# Minibinder variants against the copper chaperone PCu(A)C

The target is the copper chaperone PCu(A)C from Pseudomonadota.

Target sequence: MKKLLIASLLTITASAWAQTVTVKVDGAWVRGTVATQKATGAFMRLTASAQSRLVSVSSPVAGVAEIHEMSMENDVMKMRQVDGLDLKANRATDLKPGGFHIMLMDLKAPLKGGDMVPMTLTFEDADKKTFTRDLTVPVTALGKGKMPNAQKPDMTKEMKPGEHSH

Starting binder: MTEFEKEMEKFLKEFAKEEINEKSLLKFHNKLSAIAEEKGKGYEILMVEVFEDKTIILFYKYDGKVGTVTVKR

Predicted structure:
């Protein structure tokens, strides 16, 4: 059996792709706004194929986008900007209300249920090389003539594709 | 808590007693924004979030940083 020669060709093919980290995005959604609101949250689950770090976010709907962490200090919820969010290989990392999340600020217009928000996530791999994911994220409506319930921080609350027949 | 946060907490507690819907949230957001602007200290009202467990969180910006004020309904 003279088959070891073929193995070197397969190795070359794998190397030619110059493997980059991929990041799977699940359950992404943006919270809808009232007409004068200038900020909102974006939420999702990220699963990276290798150790990486989410380092920035941008969207044309917002002048500023930041990664924030909520924490409890002396019985008060506090929020702080973080420089980035580490993603462990093949582990889901949740950005959710009451935890790590994206703040979209200086919003250029109100966001209504059924709107689609373009968003670019920028990551670093273990070698500090950057790569991006472009998303189109649905907006979850505030509610139909009743209180716009902020949903509890809950990992089981995924994307609301929420066709509200508007 | 800062003096601003104490004042906002008072307004949030009063708002928690009202019927909360998109219309009342818009009016409340506008009210808080006008108050913050009148203070002339660089405060900006970002959003008011209402949770099912009756928690209400005000998000505001000051000096480039986001702060919060939290009350229970």
């Amino acid at each position: 059996m003279k088959k070891l020669l073929i193995a070197s060709l397969l190795t070359i093919t794998a190397s030619a792709w110059a493997q980059t980290v991929t990041v799977k995005v699940d359950g992404a959604w943006v919270r809808g706004t009232v007409a004068t609101q200038k900020a909102t949250g974006a939420f999702m689950r990220l699963t990276a194929s290798a150790q990486s770090r989410l380092v920035s976010v941008s969207s044309p709907v917002a002048g500023v986008a930041e990664i924030h962490e909520m924490s409890m200090e002396n019985d008060v919820m506090k929020m702080r900007q973080v420089d980035g969010l580490d993603l462990k290989a093949n582990r889901a990392t949740d950005l959710k209300p009451g935890g790590f999340h994206i703040m979209l600020m200086d919003l250029k217009a109100p966001l209504k249920g059924g709107d689609m928000v373009p968003m670019t996530l920028t990551f670093e791999d273990a070698d500090k090389k950057t790569f991006t994911r472009d998303l189109t994220v649905p907006v979850t409506a505030l509610g139909k003539g009743k209180m716009p319930n902020a949903q509890k921080p809950d990992m089981t609350k995924e994307m609301k594709p929420g066709e509200h027949s508007h | 808590m800062t003096e601003f946060e104490k004042e906002m907490e008072k307004f949030l507690k009063e708002f928690a007693k009202e019927e909360i819907n998109e219309k009342s949230l818009l009016k409340f957001h506008n009210k808080l924004s006008a108050i913050a602007e009148e203070k002339g200290k660089g405060y900006e009202i970002l959003m008011v979030e209402v949770f099912e467990d009756k928690t209400i969180i005000l998000f505001y910006k000051y000096d480039g940083k986001v702060g919060t004020v939290t009350v229970k309904r």

All structures and binding outcomes here are computed predictions, with no affinity measurements behind them.

## 1. Arginine 73 to methionine

The binder's last residue, Arg73, has no lasting contact with the target. When it comes to methionine here, predicted binding stays about where it was.

Met73 finds no partner either, which may explain the indifference, although the binder settles differently on the target. The starting design remains the parent, the best design so far on which each mutant is built.

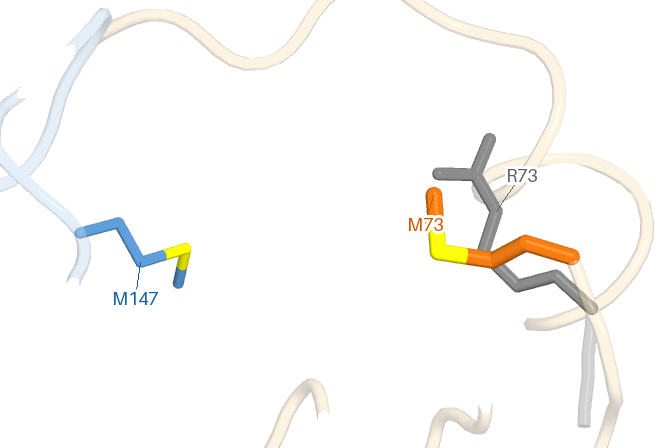
Arginine 73 to methionine, with the old side chain in gray, the new one in orange and target Met147 in blue. Here and below, any dashes link polar atoms that lie close in one sampled model; the discussion ignores those that don't recur across predictions.

## 2. Leucine 25 to methionine and methionine 47 to histidine

Leu25, in the binder's second helix, grazes target Val34, while Met47, in its first strand, lies against target Gln37, Thr40 and Met103. Introduced together, these substitutions are a setback for predicted binding.

The mutant cannot be placed reliably on the target, so its contacts are unknown. A polar ring may be a poor substitute for flexible, hydrophobic Met47, but either substitution could be responsible. Neither is kept.

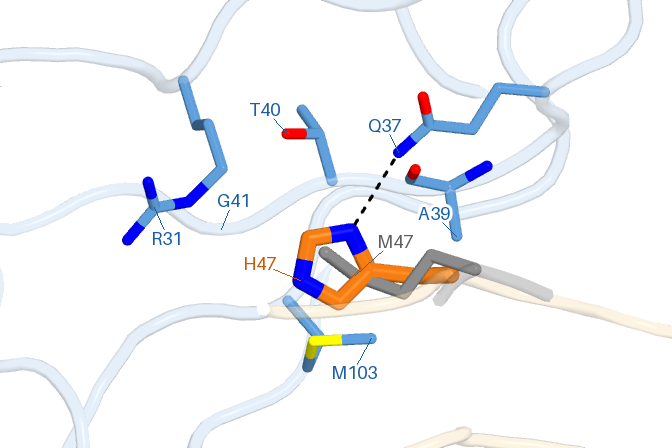
Methionine 47 to histidine, with target Gln37, Thr40 and Met103 among the residues shown.

## 3. Leucine 26 to tyrosine

Leu26, in the second helix, rests on the target loop at Val34, Ala35 and Thr36. With tyrosine in its place, the modelled interaction is essentially undisturbed.

The binder repositions, leaving Tyr26 without a consistent partner. The new placement may compensate for the lost leucine contacts. The parent is unchanged.

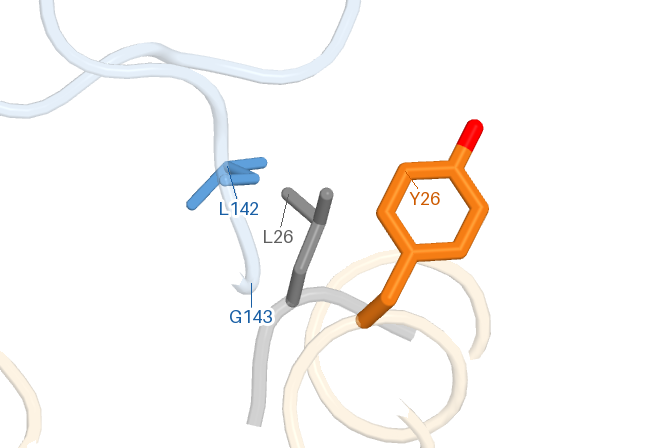
Leucine 26 to tyrosine, with the old binder overlaid on the new pose and target Leu142 and Gly143 shown.

## 4. Threonine 70 to serine

Thr70, in the binder's third strand, only brushes target Met77. When it comes to serine here, predicted binding gets better.

Ser70 keeps the hydroxyl, sheds a methyl group and meets Met77 just as lightly, so the contacts do not explain the gain. This mutant becomes the parent.

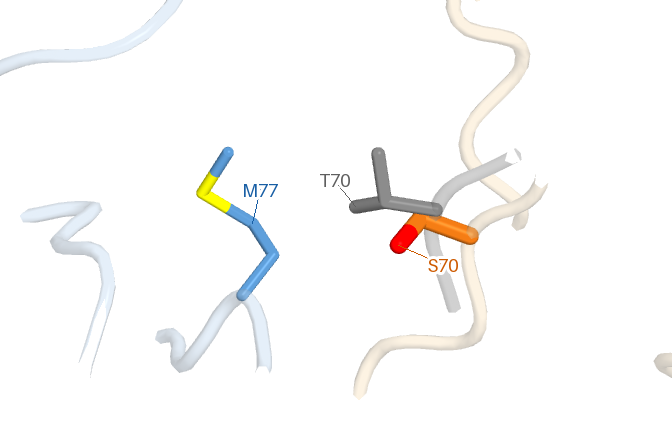
Threonine 70 to serine, shown with target Met77.

## 5. Leucine 26 to asparagine and serine 70 to phenylalanine

In the parent, Leu26 contacts target Val34 and Ala35, and Ser70 skims target Met77. Introduced into this binder, the pair is a setback for computed binding.

Asn26 holds on to Val34 alone, while Phe70 lies against target Met72 and Met77. The binder moves, and its Asn30 loses a hydrogen bond to target Thr36. Lost hydrophobic contact at 26 or added bulk at 70 could be the cause. Both substitutions are dropped.

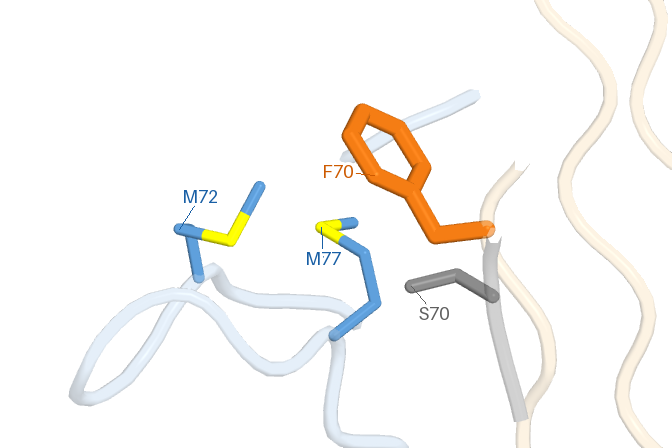
Serine 70 to phenylalanine, shown with target Met72 and Met77.

## 6. Phenylalanine 51 to valine

Phe51, in the first strand, leans on target Pro97. Due to the substitution with valine, the predicted interaction is greatly reinforced.

Val51 touches target Pro97 and Gly98. Elsewhere, binder Phe59 gains contact with target Met103, and binder Ser70 closes on target Met77. A smaller side chain well suited to a strand probably lets the sheet sit more snugly. This mutant is the new parent.

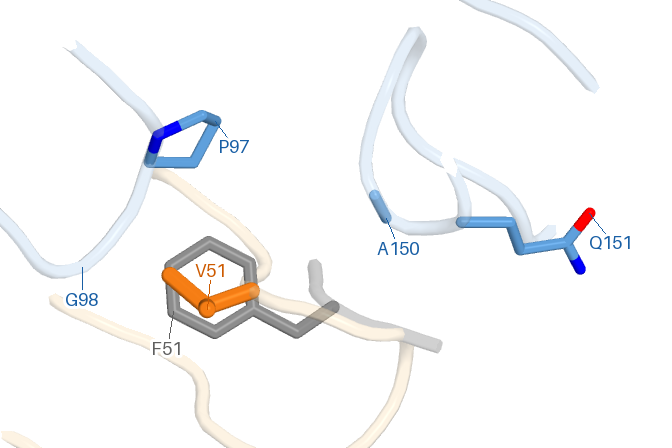
Phenylalanine 51 to valine, shown with target Pro97, Gly98, Ala150 and Gln151.

## 7. Leucine 25 to phenylalanine

Binder Leu25 now sits against target Leu142. When it comes to phenylalanine at this position, modelled binding gets worse.

Phe25 reaches target Val34 as well as Leu142, but the binder is displaced and its Leu26 and His29 both lose Val34. The ring seems to gain contact at its neighbours' expense. Leu25 stays.

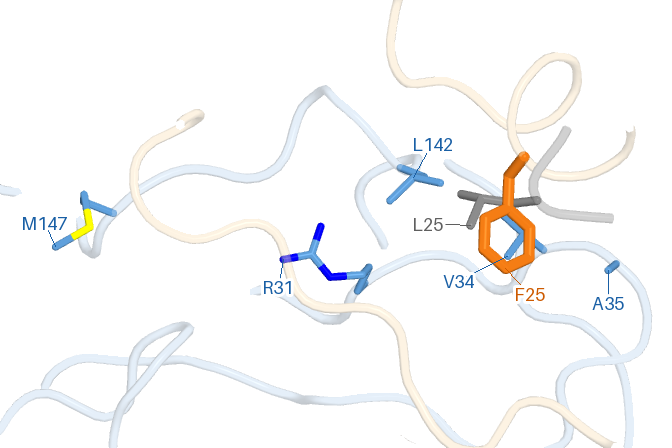
Leucine 25 to phenylalanine, with target Val34, Ala35 and Leu142 among the residues shown.

## 8. Leucine 26 to tryptophan

The parent's Leu26 contacts target Val34. Introduced here, tryptophan is a major setback for predicted binding.

Trp26 still meets Val34, and binder Lys61 gains a salt bridge to target Asp106. However, binder His29, Met47 and Val51 lose target Thr36, Ala39 and Pro97, respectively. Since tyrosine is tolerated in the starting design, where the binder repositions, the trouble may be a large ring that remains against the loop. Leu26 stays.

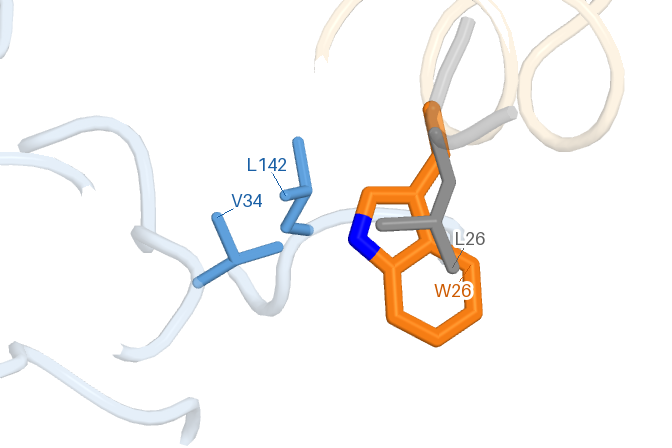
Leucine 26 to tryptophan, with the old binder overlaid on the new pose and target Val34 and Leu142 shown.

## 9. Isoleucine 57 to asparagine and threonine 68 to valine

Ile57, in the second strand, touches target Met70, and Thr68, in the third, touches target Met79. Due to these two substitutions, the computed interaction is strongly reinforced.

Asn57 only grazes Met70, whereas Val68 spans target Met77, Lys78 and Met79. Binder Glu49 also gains a salt bridge to target Arg31. Swapping threonine's hydroxyl for a methyl plausibly suits this methionine-rich surface, though neither substitution is tested alone. Both pass into the new parent.

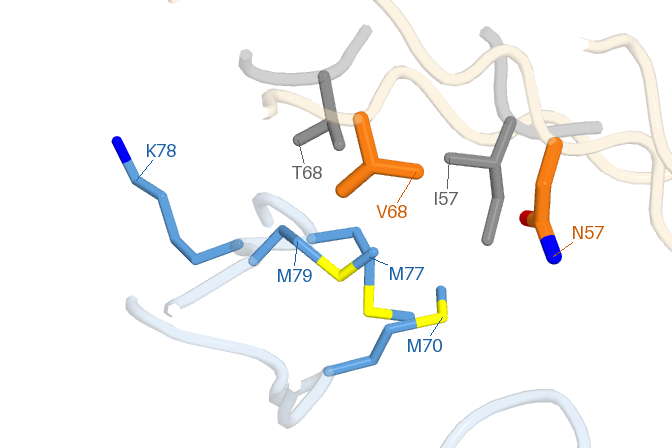
Threonine 68 to valine and isoleucine 57 to asparagine, shown with target Met70, Met77, Lys78 and Met79.

## 10. Aspartate 53 to glutamate

Asp53, in a binder loop, makes marginal contact with target Gly145. When it comes to glutamate here, expected binding stays much the same.

Glu53 has no regular partner on the target, so lengthening this peripheral acid probably matters little. The parent keeps Asp53.

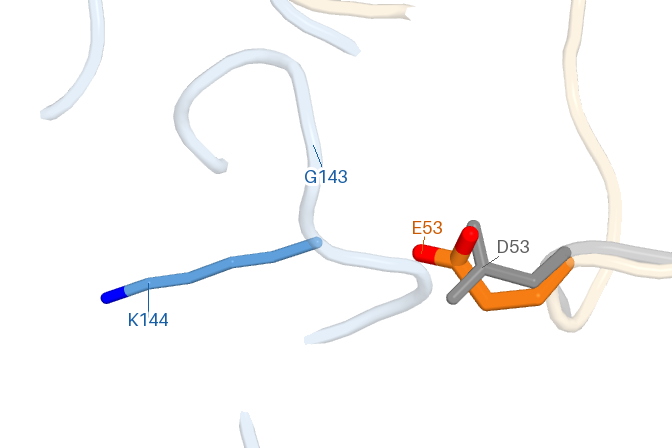
Aspartate 53 to glutamate, shown with target Gly143 and Lys144.

## 11. Leucine 46 to phenylalanine

Leu46, in the first strand, rests against target Ala39. Introduced into this binder, phenylalanine is a setback for predicted binding.

Phe46 keeps Ala39 and adds target Met105, and binder Met47 reaches target Met103. Binder Glu44, however, comes close to target Asp106, and repulsion between the two acids may outweigh the extra packing. The substitution is not kept.

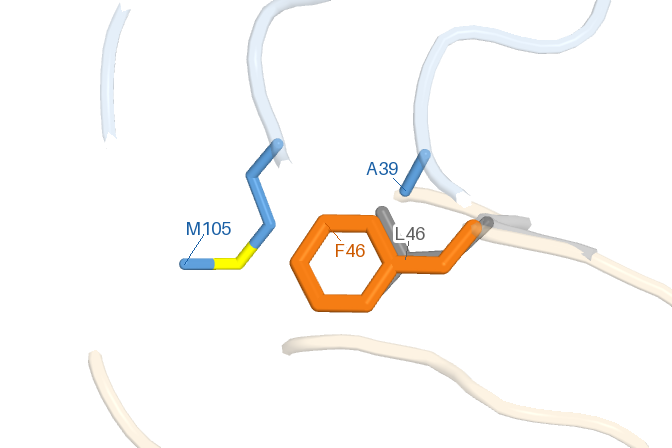
Leucine 46 to phenylalanine, shown with target Ala39 and Met105.

## 12. Leucine 46 to proline

The same Leu46, in contact with target Ala39, now becomes proline. Due to this substitution, the modelled interaction is undermined.

Pro46 still touches Ala39, with backbone hydrogen bonding modelled to target Lys38 and Ala39. The hydrogen bond to target Thr36 passes from binder Asn30 to His29, which loses target Val34. Proline's constrained backbone may distort the strand and upset these nearby contacts. Leu46 stays.

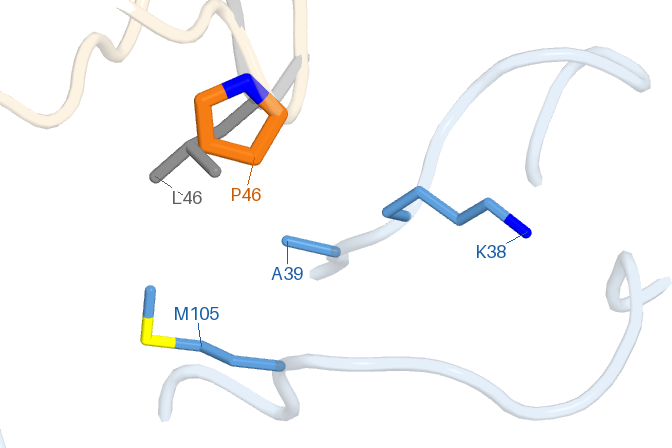
Leucine 46 to proline, shown with target Lys38, Ala39 and Met105.

## 13. Glutamate 49 to tyrosine

Glu49, in the first strand, lies along target Arg31 and forms a salt bridge with it. When it comes to tyrosine here, predicted binding gets much worse.

Tyr49 contacts target Pro97 instead, and the binder changes position. A neutral ring cannot replace the charge pair, which likely helps hold the binder in place. Glu49 is retained.

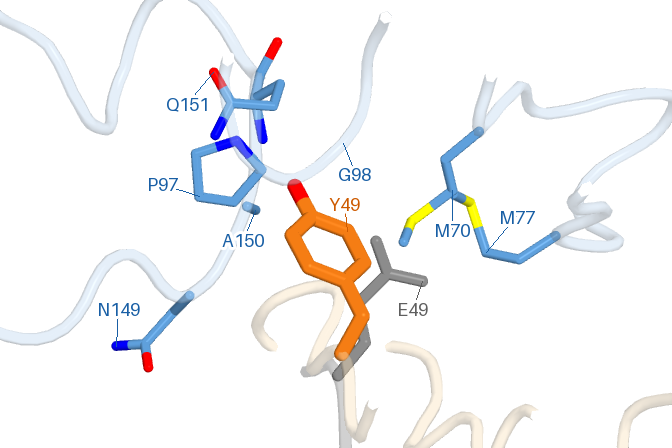
Glutamate 49 to tyrosine, with the old binder overlaid on the new pose and target residues including Pro97 and Gly98.

## 14. Histidine 29 to phenylalanine

His29, in the second helix, sits against target Val34 and Gln37. Introduced here, phenylalanine is a neutral change for computed binding.

Phe29 keeps both contacts and adds target Thr36, which suggests that one flat ring can stand in for another. New contacts elsewhere with target His101 and Met103 bring no clear advantage, and the parent is unchanged.

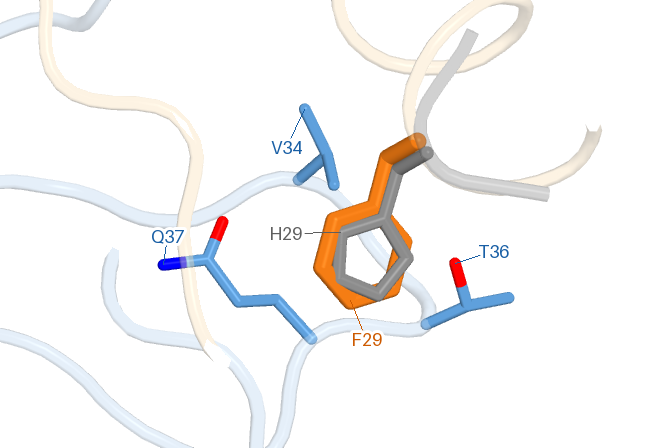
Histidine 29 to phenylalanine, shown with target Val34, Thr36 and Gln37.

## 15. Histidine 29 to glutamine

Binder His29, whose partners are target Val34 and Gln37, now becomes glutamine. Due to this substitution, the predicted interaction is undermined.

Gln29 hardly reaches either residue, and binder Glu22 loses target Leu142, although the sheet gains contacts with target His101 and Met105. Taken with the phenylalanine mutant, this suggests that a ring matters more here than polarity. His29 stays.

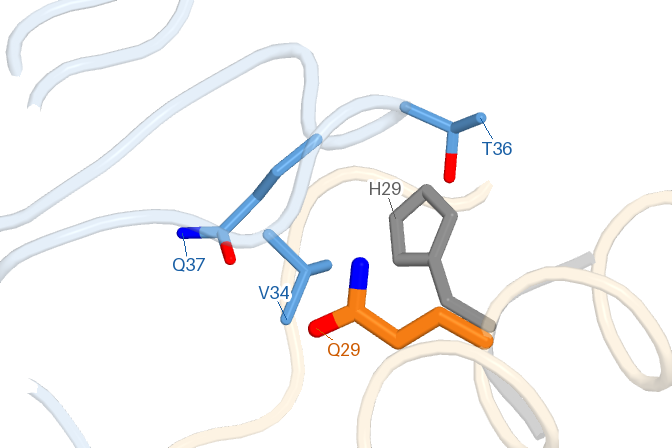
Histidine 29 to glutamine, shown with target Val34, Thr36 and Gln37.

## 16. Valine 50 to histidine

Val50, in the first strand, lightly brushes target Arg31 and Gly145. When it comes to histidine here, modelled binding stays about where it was.

His50 forms a hydrogen bond to Arg31, while binder Glu49 gives up its salt bridge to that arginine and hydrogen bonds to target His101. The gains and the loss appear to cancel. The parent keeps Val50.

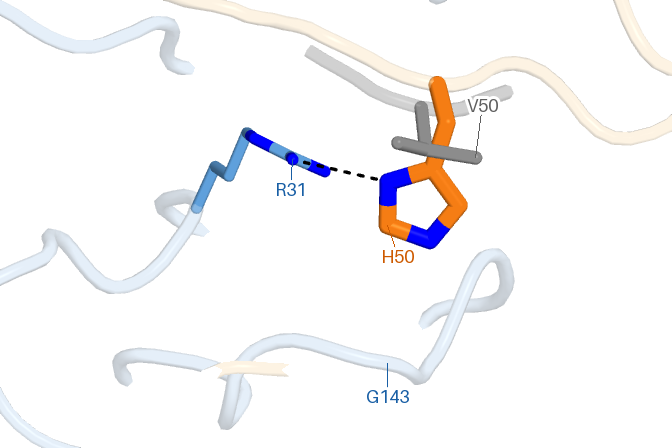
Valine 50 to histidine, shown with target Arg31 and Gly143.

## 17. Asparagine 30 to histidine and methionine 47 to asparagine

Asn30, in the second helix, hydrogen bonds to target Thr36, and binder Met47 contacts target Gln37 and Thr40. Introduced together, the substitutions are a severe setback for predicted binding.

His30 has no persistent target partner. Asn47 turns to target Ala39 and hydrogen bonds to its backbone, while binder His29 loses target Val34. Both mutants that replace Met47 fare poorly, but each carries a second substitution, and here the lost Thr36 bond may matter as much. Neither substitution is kept.

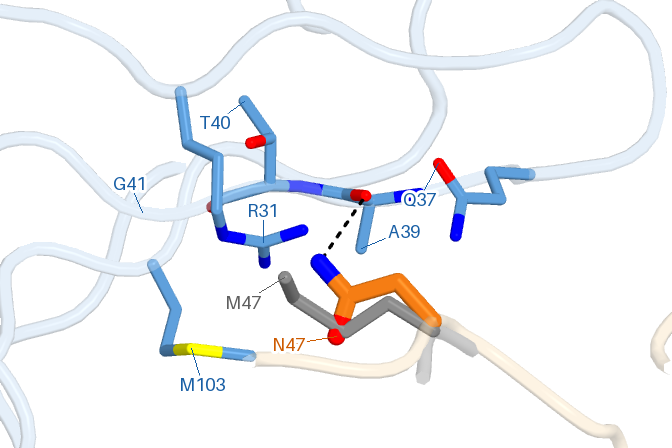
Methionine 47 to asparagine, with target Gln37, Ala39 and Thr40 among the residues shown.

## 18. Asparagine 57 to phenylalanine and valine 68 to threonine

Binder Asn57 skims target Met70, and binder Val68 covers target Met77, Lys78 and Met79. Due to this pair of substitutions, the computed interaction is badly undermined.

Phe57 lies against target Met70 and Met77, Thr68 keeps valine's partners, and binder Ser70 loses its contact with Met77. The ring may crowd the methionines, or the returning hydroxyl may suit them poorly, and the two effects cannot be separated. The parent stands.

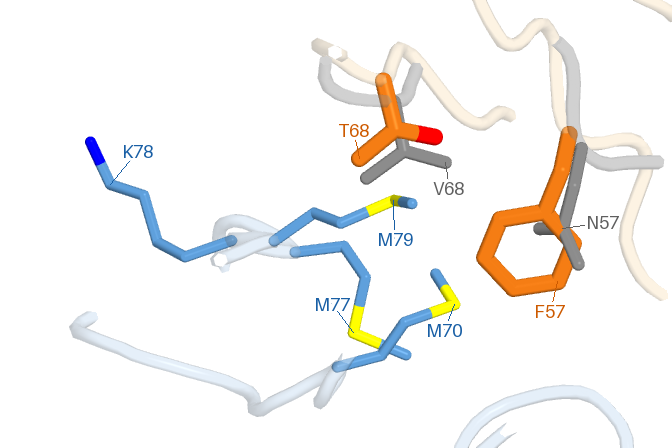
Valine 68 to threonine and asparagine 57 to phenylalanine, shown with target Met70, Met77, Lys78 and Met79.

## The best design and what the target wants

Mutant 9 is the best design overall and is predicted to bind far better than the start. It carries phenylalanine 51 to valine, isoleucine 57 to asparagine, threonine 68 to valine and threonine 70 to serine.

Final binder: MTEFEKEMEKFLKEFAKEEINEKSLLKFHNKLSAIAEEKGKGYEILMVEVVEDKTINLFYKYDGKVGVVSVKR

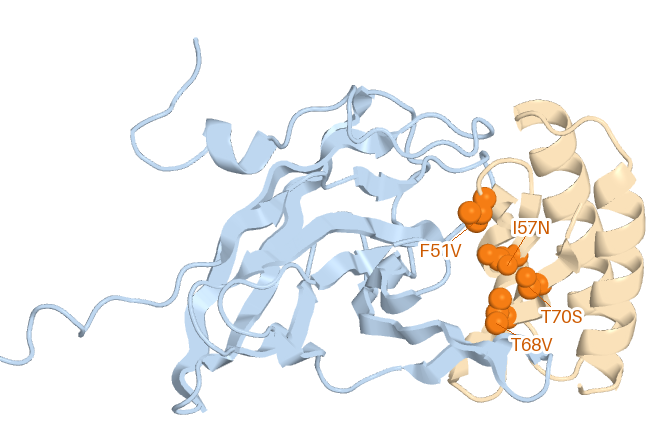
The whole final complex, with the target in pale blue, the binder in pale orange and the side chains that differ from the start as orange spheres.

The predictions favor a largely hydrophobic sheet over the target's methionines. Binder Phe59 covers target Met70, Met79 and Met103, binder Val66 meets target His68 and Met79, and binder Val68 spans target Met77 to Met79. Val68 is supported only as a pair with Asn57, and positions 59 and 66 are never varied. Small side chains do well nearby, with valine at 51 against target Pro97 and serine at 70 against target Met77.

In the binder's first strand, the predictions favor an acid at 49 for target Arg31, leucine at 46 for target Ala39 and, less certainly, methionine at 47. The target loop from Val34 to Gln37 is served by the second helix, with leucine at 26, a flat ring at 29 and probably the hydrogen bond from Asn30.

The substitutions to avoid are phenylalanine at 25, 46 or 51, tryptophan at 26, glutamine at 29, proline at 46 and tyrosine at 49. Larger side chains often touch more of this target without improving predicted binding, so the models favor those that fit while leaving their neighbours' contacts intact.